User: My target is large ribosomal subunit protein uL23 from Candidatus Magasanikbacteria. The site spans strands, helices and loops, including the C-terminal tail.

Target sequence: MAKVGSSVLVMPLLSEKTTLQETMGQYTFVIEDSATKVEVKKAVTALYGVKPVRVNIVRMDGKQVRFGKRMGQRANYKKAIVTLPKGKQISIHAGV

Starting antibody Fv: VH: EVQLVESGGGLVQPGGSLRLSCAASGYTFSKDYIHWVRQAPGKGLEWVGYNFPAIDRTNYNEKFKGRFTISSDKSKNTAYLQMNSLRAEDTAVYYCSRTDAKTLSSYWGQGTLVTVSS VL: DIQMTQSPSSLSASVGDRVTITCRASQAILYYLAWYQQKPGKAPKLLIYSASTLQTGVPSRFSGSGSGTDFTLTISSLQPEDFATYYCQERFRSPYTFGQGTKVEIK

Co-folded model of the target and the binder:
Amino acid sequence: MAKVGSSVLVMPLLSEKTTLQETMGQYTFVIEDSATKVEVKKAVTALYGVKPVRVNIVRMDGKQVRFGKRMGQRANYKKAIVTLPKGKQISIHAGV
Amino acid sequence: EVQLVESGGGLVQPGGSLRLSCAASGYTFSKDYIHWVRQAPGKGLEWVGYNFPAIDRTNYNEKFKGRFTISSDKSKNTAYLQMNSLRAEDTAVYYCSRTDAKTLSSYWGQGTLVTVSS
Amino acid sequence: DIQMTQSPSSLSASVGDRVTITCRASQAILYYLAWYQQKPGKAPKLLIYSASTLQTGVPSRFSGSGSGTDFTLTISSLQPEDFATYYCQERFRSPYTFGQGTKVEIK
Repeated sequence: MAKVGSSVLVMPLLSEKTTLQETMGQYTFVIEDSATKVEVKKAVTALYGVKPVRVNIVRMDGKQVRFGKRMGQRANYKKAIVTLPKGKQISIHAGV
Repeated sequence: EVQLVESGGGLVQPGGSLRLSCAASGYTFSKDYIHWVRQAPGKGLEWVGYNFPAIDRTNYNEKFKGRFTISSDKSKNTAYLQMNSLRAEDTAVYYCSRTDAKTLSSYWGQGTLVTVSS
Repeated sequence: DIQMTQSPSSLSASVGDRVTITCRASQAILYYLAWYQQKPGKAPKLLIYSASTLQTGVPSRFSGSGSGTDFTLTISSLQPEDFATYYCQERFRSPYTFGQGTKVEIK
């Protein structure tokens, strides 16, 4: 990585819904709580080399999810929906 | 520099349980995906699921949902695969894999063998 | 679930040969396809992601192409260290499925 700890992008948010949104040029990221639209646009441009035309930020209230022995607790987070110029793509899928 | 070490494999009877561990080092554990993939002897690769520790998000192959539980402990930099109600067809080498969310680089452990047999 | 079908299941080739392996998805997956190499007793190693992007450290004789449903891994000049089993995997949606593998053997 060229830079350490300066990116406001935490991770791509990968789900069936967000994967389908990619066919419309939209990509979703979990972002730092303090991140702004301008910071997200700059981070995507720096990391992927493509300047977004639009960034929408959504605050997500955490939900309790039960897996195994323990309940998850509320974990609020923000996500950014990034719209790229027509015909542009970025590689965000973290497979195995 | 990145290291993943699986442990906890072994011989277990049908209907038994086993917990696999994946000890991680050399990177920021909480901010990358930890995948579990298995390979039956002489067979291909099968994705089991992942955990993303920072927000404790999991995603499972439906085939294993209900019997297998994926989790992690950020304080120990360790991911877990709890396997219950084991069957002969669960016999496989189980790998953990760290996938970097930014670079898409993939680092795999050497695997741990689980044998389910009477 | 998306089915990934590789062909051939195995092939024999000589050092220096051009080798082509194909992978077909049961539905469109855009360019979200990865190729892995696995040698006996070892964990798989990522070669190519996003259909055509070479993973860092992978020799340039490896290349990938395709989009949609039909994908190809090409080794332009086979080397002794390339005898292995190769897997494709769709990274489009859960569950992330692998092809059944293609074994490349020395002739």

Advisor: Every structure and binding outcome here is a computed prediction, with no assay behind it. Numbering runs sequentially along each chain rather than following an antibody scheme. The starting Fv is our baseline, and both its chains surround the target's tail, Ala94 to Val96.

User: Which way would heavy-chain p.Thr99Gly with light-chain p.Tyr32Trp move binding?

Advisor: Sharply downward, by prediction. Heavy-chain Thr99 rests against target Ala94 and Gly95, hydrogen-bonding to the latter's backbone. Light-chain Tyr32 hydrogen-bonds to target Glu22 and touches His93. Both mutations remove a hydroxyl, but the variant cannot be placed reliably, and neither can be blamed alone.

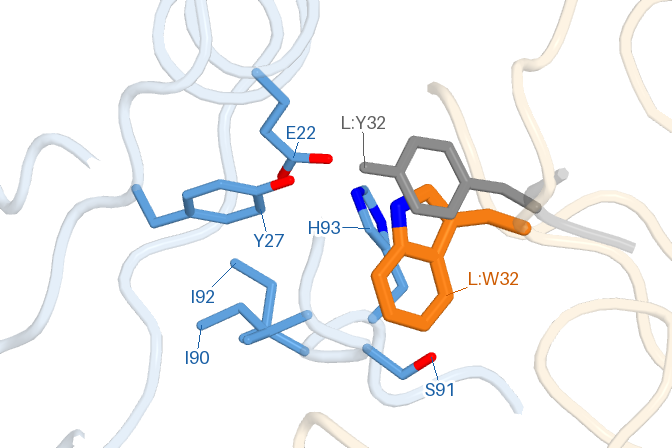
Light-chain p.Tyr32Trp overlaid on the baseline pose, with the old side chain gray, the new orange, and target residues including Glu22 and His93 blue. Dashes in these pictures mark polar contacts in a single prediction; the description keeps to bonds found in a majority of the models.

User: With heavy-chain p.Thr58Val and p.Thr99Trp, would binding get stronger?

Advisor: No, it is predicted to weaken. Heavy-chain Thr58 has no stable target contact, whereas Thr99 holds the tail. Tryptophan may be too bulky there, though the pose is uncertain and the mutations are not separated.

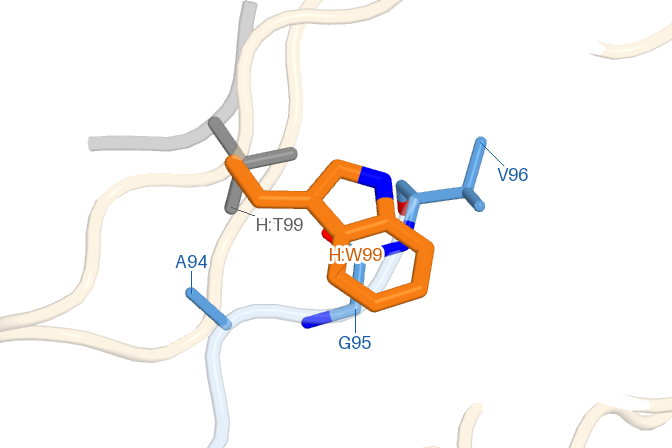
Heavy-chain p.Thr99Trp overlaid on the baseline pose beside target Ala94, Gly95 and Val96.

User: Is light-chain p.Phe92Arg an upgrade?

Advisor: More of a predicted sidegrade, so the baseline stays. Phenylalanine lies against target Thr19 and bonds to it through its own backbone; arginine only grazes Thr19 and Leu20. The pose shifts, exchanging some tail contacts for heavy-chain contacts with target Val10, Leu14 and Val30, which may balance out.

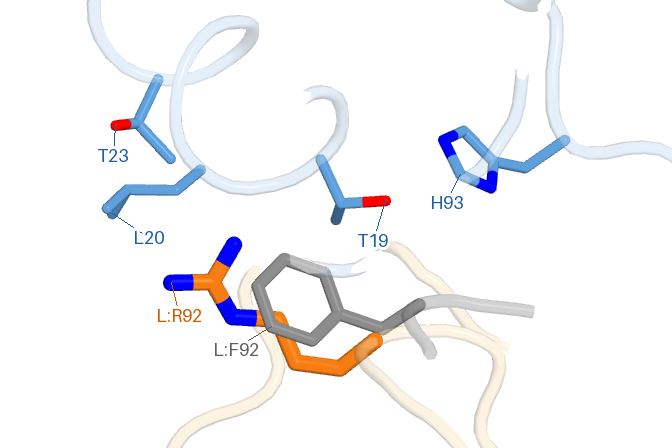
Light-chain p.Phe92Arg near target Thr19 and Leu20.

User: Is light-chain p.Tyr31Lys worth synthesizing for tighter binding?

Advisor: No, it is expected to bind worse. Tyrosine leans on target Gln89 and hydrogen-bonds to the Ile90 backbone. Flexible lysine may fail to replace those contacts, but there is no dependable pose to check.

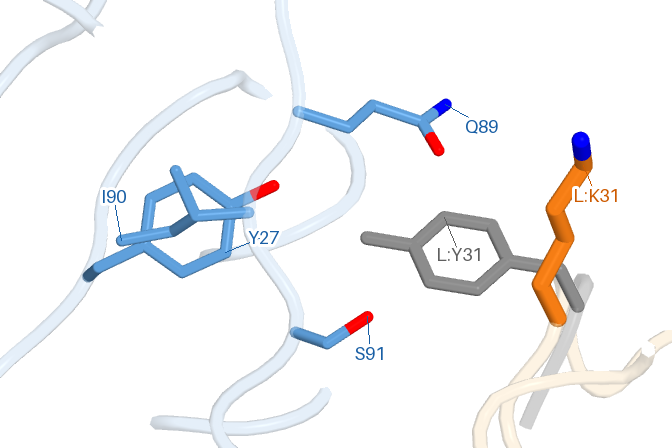
Light-chain p.Tyr31Lys overlaid on the baseline pose near target Gln89 and Ile90.

User: Does heavy-chain p.Ala54Tyr hurt binding?

Advisor: No, it is predicted to help, and this variant becomes the baseline. Alanine makes no lasting contact. Tyrosine reaches target Val10 and Val30 and hydrogen-bonds to Glu32, so its ring and hydroxyl seem suited to a hydrophobic patch with a polar edge. The pose shifts, bringing heavy-chain Tyr33 onto target Leu14 while giving up some tail packing.

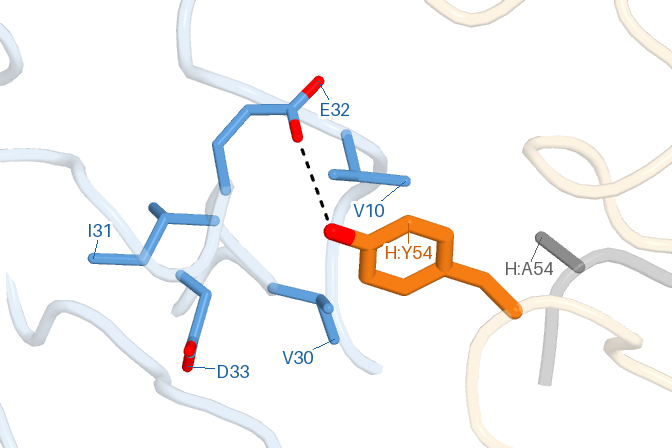
Heavy-chain p.Ala54Tyr with target Val10, Val30 and Glu32.

User: In what direction, if any, would heavy-chain p.Lys102Phe move binding?

Advisor: Upward in the model, so it joins the baseline. Lysine touches only target Leu47, while phenylalanine nestles among Leu9, Val10, Met11, Pro12, Phe29 and Leu47. This greasy surface probably suits a nonpolar ring better than a charge, which is costly to bury. Light-chain Arg93 also regains a salt bridge with target Glu16.

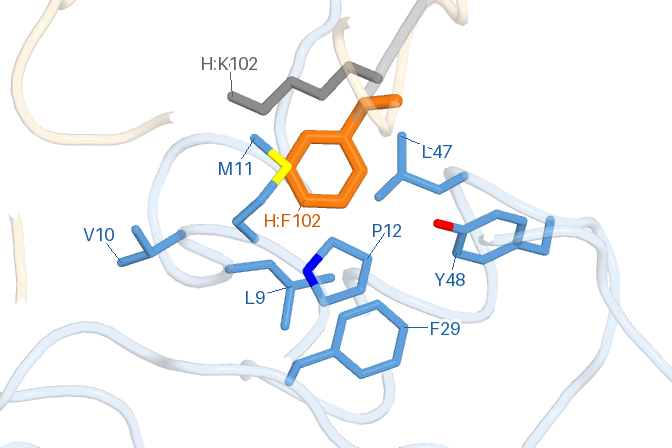
Heavy-chain p.Lys102Phe among target Leu9 to Pro12, Phe29 and Leu47.

User: Would heavy-chain p.Ile34Met plus light-chain p.Arg93Phe strengthen binding?

Advisor: Yes, predicted binding gets stronger, and both carry forward. Light-chain position 93 trades its salt bridge with target Glu16 for packing across Glu16, Thr19 and Leu20. Heavy-chain Arg57 also gains a hydrogen bond to the target's Leu14 backbone. Heavy-chain position 34 has no persistent contact either way. Covering the helix with a ring is a plausible cause, but methionine could contribute indirectly.

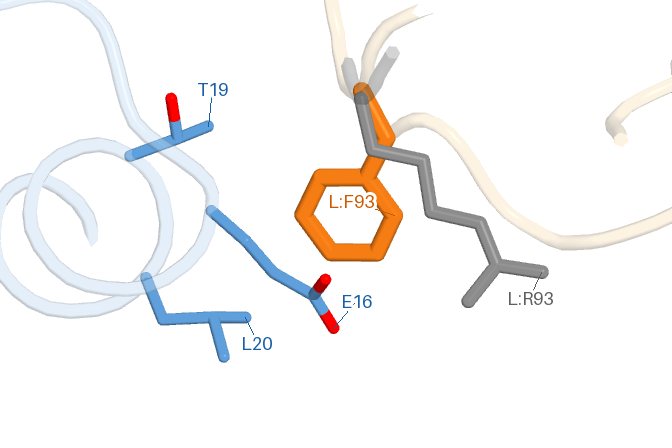
Light-chain p.Arg93Phe beside target Glu16, Thr19 and Leu20.

User: Is heavy-chain p.Ser106Arg an upgrade?

Advisor: No, a predicted downgrade. Serine just brushes target Val96, and arginine adds a hydrogen bond to the Ala94 backbone. However, heavy-chain Phe52 loses target Val10, and heavy-chain Arg57 loses its bond to target Leu14. Fitting a long side chain beside the tail may disturb contacts elsewhere.

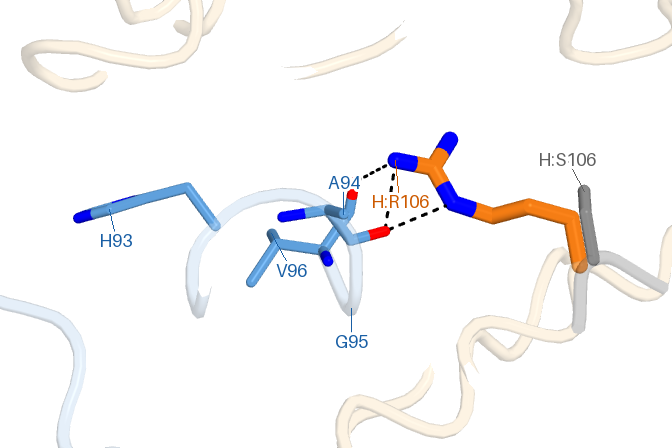
Heavy-chain p.Ser106Arg alongside target His93 to Val96.

User: Is heavy-chain p.Tyr54Leu with light-chain p.Tyr31Lys worth making?

Advisor: No, its computed binding is worse. Leucine only skims target Val10, giving up tyrosine's Val30 packing and Glu32 hydrogen bond, probably because it is shorter and lacks a hydroxyl. The light-chain lysine loses contact with target Gln89. The pose also shifts, breaking heavy-chain Tyr33's bond to the target's Pro12 backbone.

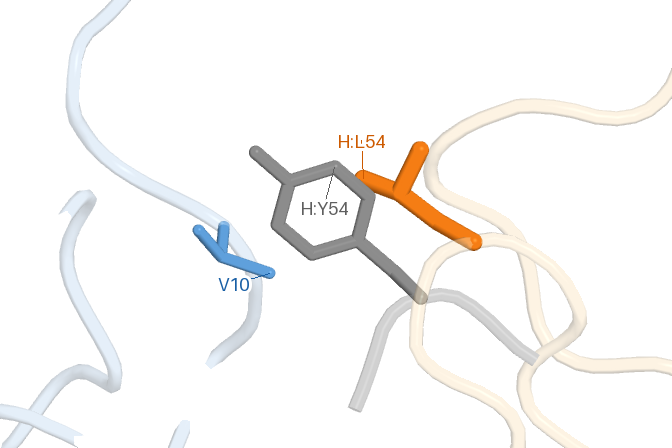
Heavy-chain p.Tyr54Leu near target Val10, with the baseline overlaid on the new pose.

User: Does heavy-chain p.Arg57Met hurt binding?

Advisor: Yes, it hurts predicted binding. Arginine hydrogen-bonds to the target's Leu14 backbone, whereas methionine rests against Leu13. Methionine's side chain cannot donate that bond, and its packing apparently does not compensate.

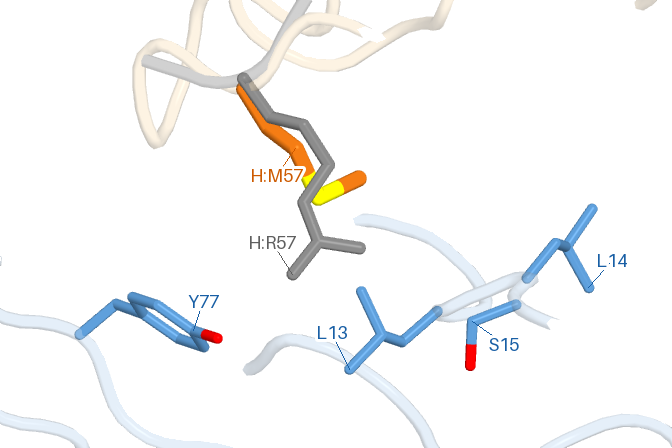
Heavy-chain p.Arg57Met beside target Leu13 and Leu14.

User: Which way would light-chain p.Tyr31Lys alone move binding on this baseline?

Advisor: Predicted binding stays put, and so does the baseline. Tyrosine now only touches target Gln89, a contact lysine drops. In the starting design it also bonds to target Ile90, which may explain the penalty there. This result also points to heavy-chain p.Tyr54Leu as the likely culprit in the paired variant.

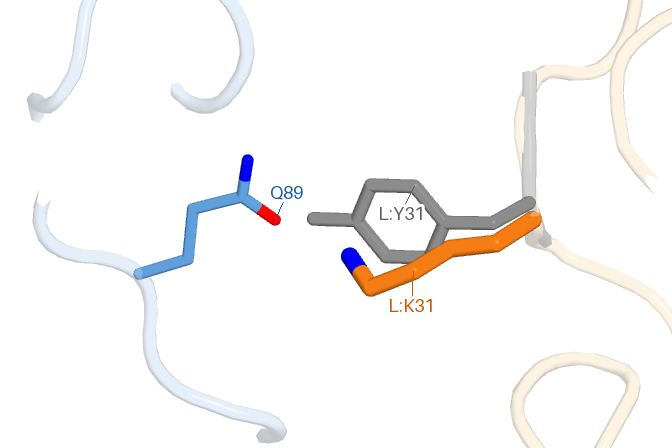
Light-chain p.Tyr31Lys near target Gln89.

User: Would binding get stronger with heavy-chain p.Lys31Pro and p.Arg57Tyr?

Advisor: No, the model has it weakening. Lysine contacts target Val10 and forms a salt bridge with Glu32, while proline merely grazes Met11. Tyrosine swaps arginine's bond to the target's Leu14 backbone for packing against Arg74. Heavy-chain Tyr54 also loses its bond to target Glu32. The lost polar contacts probably matter, but each mutation's share is unknown.

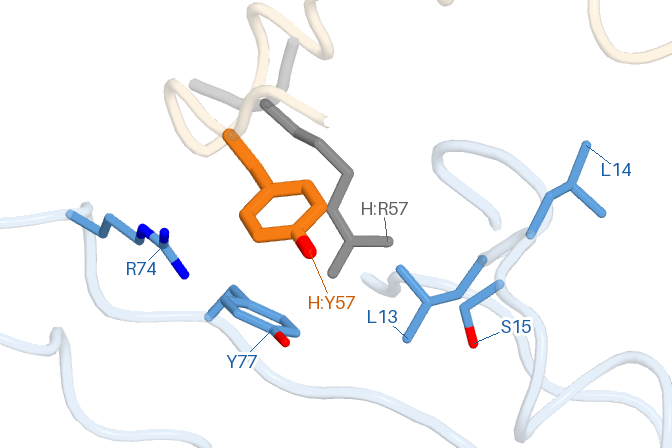
Heavy-chain p.Arg57Tyr with target Leu14, Arg74 and Tyr77.

User: Is heavy-chain p.Asp56Gly with light-chain p.Tyr32Gly an upgrade?

Advisor: No, a large predicted downgrade. The aspartate scarcely reaches target Arg74 and Ala75, but the tyrosine lies against Thr19, Glu22 and His93 and hydrogen-bonds to Glu22. Neither glycine holds a contact, and the pose shifts. Losing the ring between helix and tail is the likelier cause, although either glycine could loosen its loop.

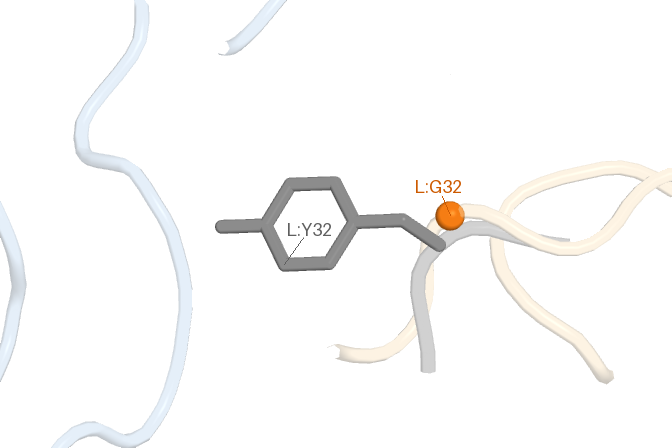
Light-chain p.Tyr32Gly with the baseline overlaid on the new pose and no target residue close enough to draw.

User: Is light-chain p.Tyr31His worth synthesizing for tighter binding?

Advisor: Probably not; modelled binding is about the same, so the baseline stands. Histidine retains only a faint version of tyrosine's contact with target Gln89, suggesting that contact contributes little. Heavy-chain Tyr54 loses its bond to target Glu32 without evident cost, so its packing may matter more.

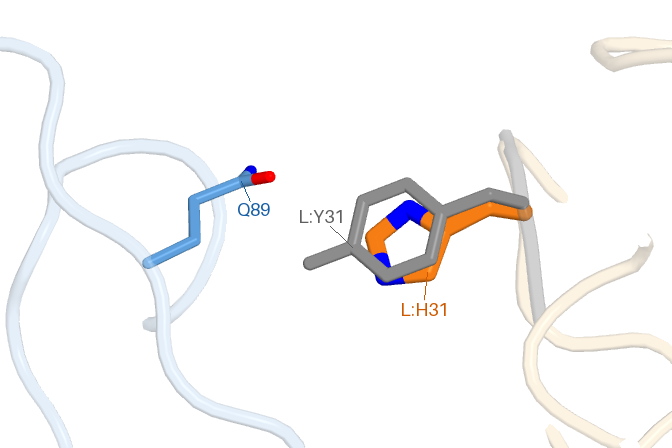
Light-chain p.Tyr31His near target Gln89.

User: Does light-chain p.Phe93Glu hurt binding?

Advisor: Yes, it is predicted to hurt. Phenylalanine covers target Glu16, Thr19 and Leu20, while glutamate keeps none of those contacts and may be repelled by Glu16. Heavy-chain Arg57 also loses its bond to target Leu14.

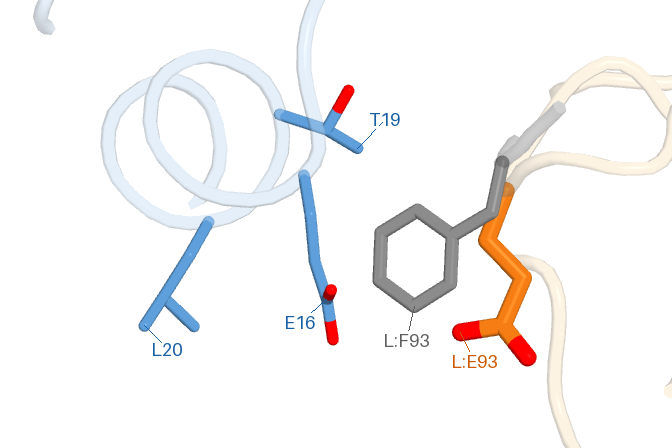
Light-chain p.Phe93Glu beside target Glu16, Thr19 and Leu20.

User: Which design comes out best overall?

Advisor: The one carrying heavy-chain p.Ile34Met, p.Ala54Tyr and p.Lys102Phe with light-chain p.Arg93Phe. It is predicted to bind far better than the start, with a confidently modelled interface.

Its sequence: VH: EVQLVESGGGLVQPGGSLRLSCAASGYTFSKDYMHWVRQAPGKGLEWVGYNFPYIDRTNYNEKFKGRFTISSDKSKNTAYLQMNSLRAEDTAVYYCSRTDAFTLSSYWGQGTLVTVSS VL: DIQMTQSPSSLSASVGDRVTITCRASQAILYYLAWYQQKPGKAPKLLIYSASTLQTGVPSRFSGSGSGTDFTLTISSLQPEDFATYYCQERFFSPYTFGQGTKVEIK

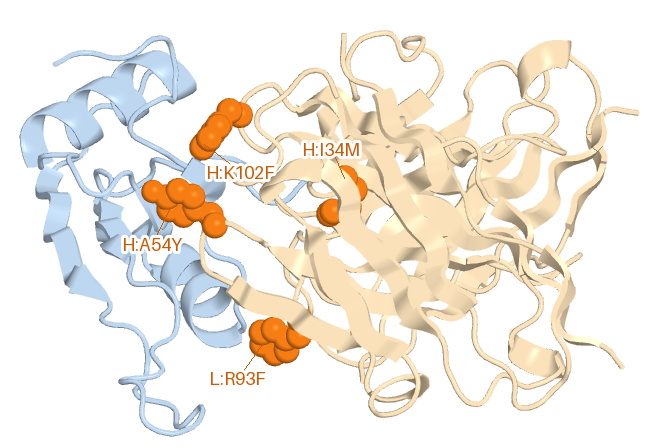
The whole final complex, with the target pale blue, the binder pale orange and the mutated side chains as orange spheres.

User: What does this target want from a binder?

Advisor: The predictions favor aromatic rings on its hydrophobic patches: heavy-chain Phe102 against target Leu9 to Pro12, Phe29 and Leu47; heavy-chain Tyr54 on target Val10 and Val30; and light-chain Phe93 over target Thr19 and Leu20.

They also favor keeping hydrogen-bond donors, notably heavy-chain Arg57 for the target's Leu14 backbone. Paired mutations suggest the same for light-chain Tyr32 at target Glu22, heavy-chain Lys31 at target Glu32, and compact heavy-chain Thr99 at the tail. Light-chain position 31 appears tolerant in the improved design.

They disfavor bulky replacements beside the tail, an acidic side chain facing target Glu16, and trading well-packed rings for smaller side chains.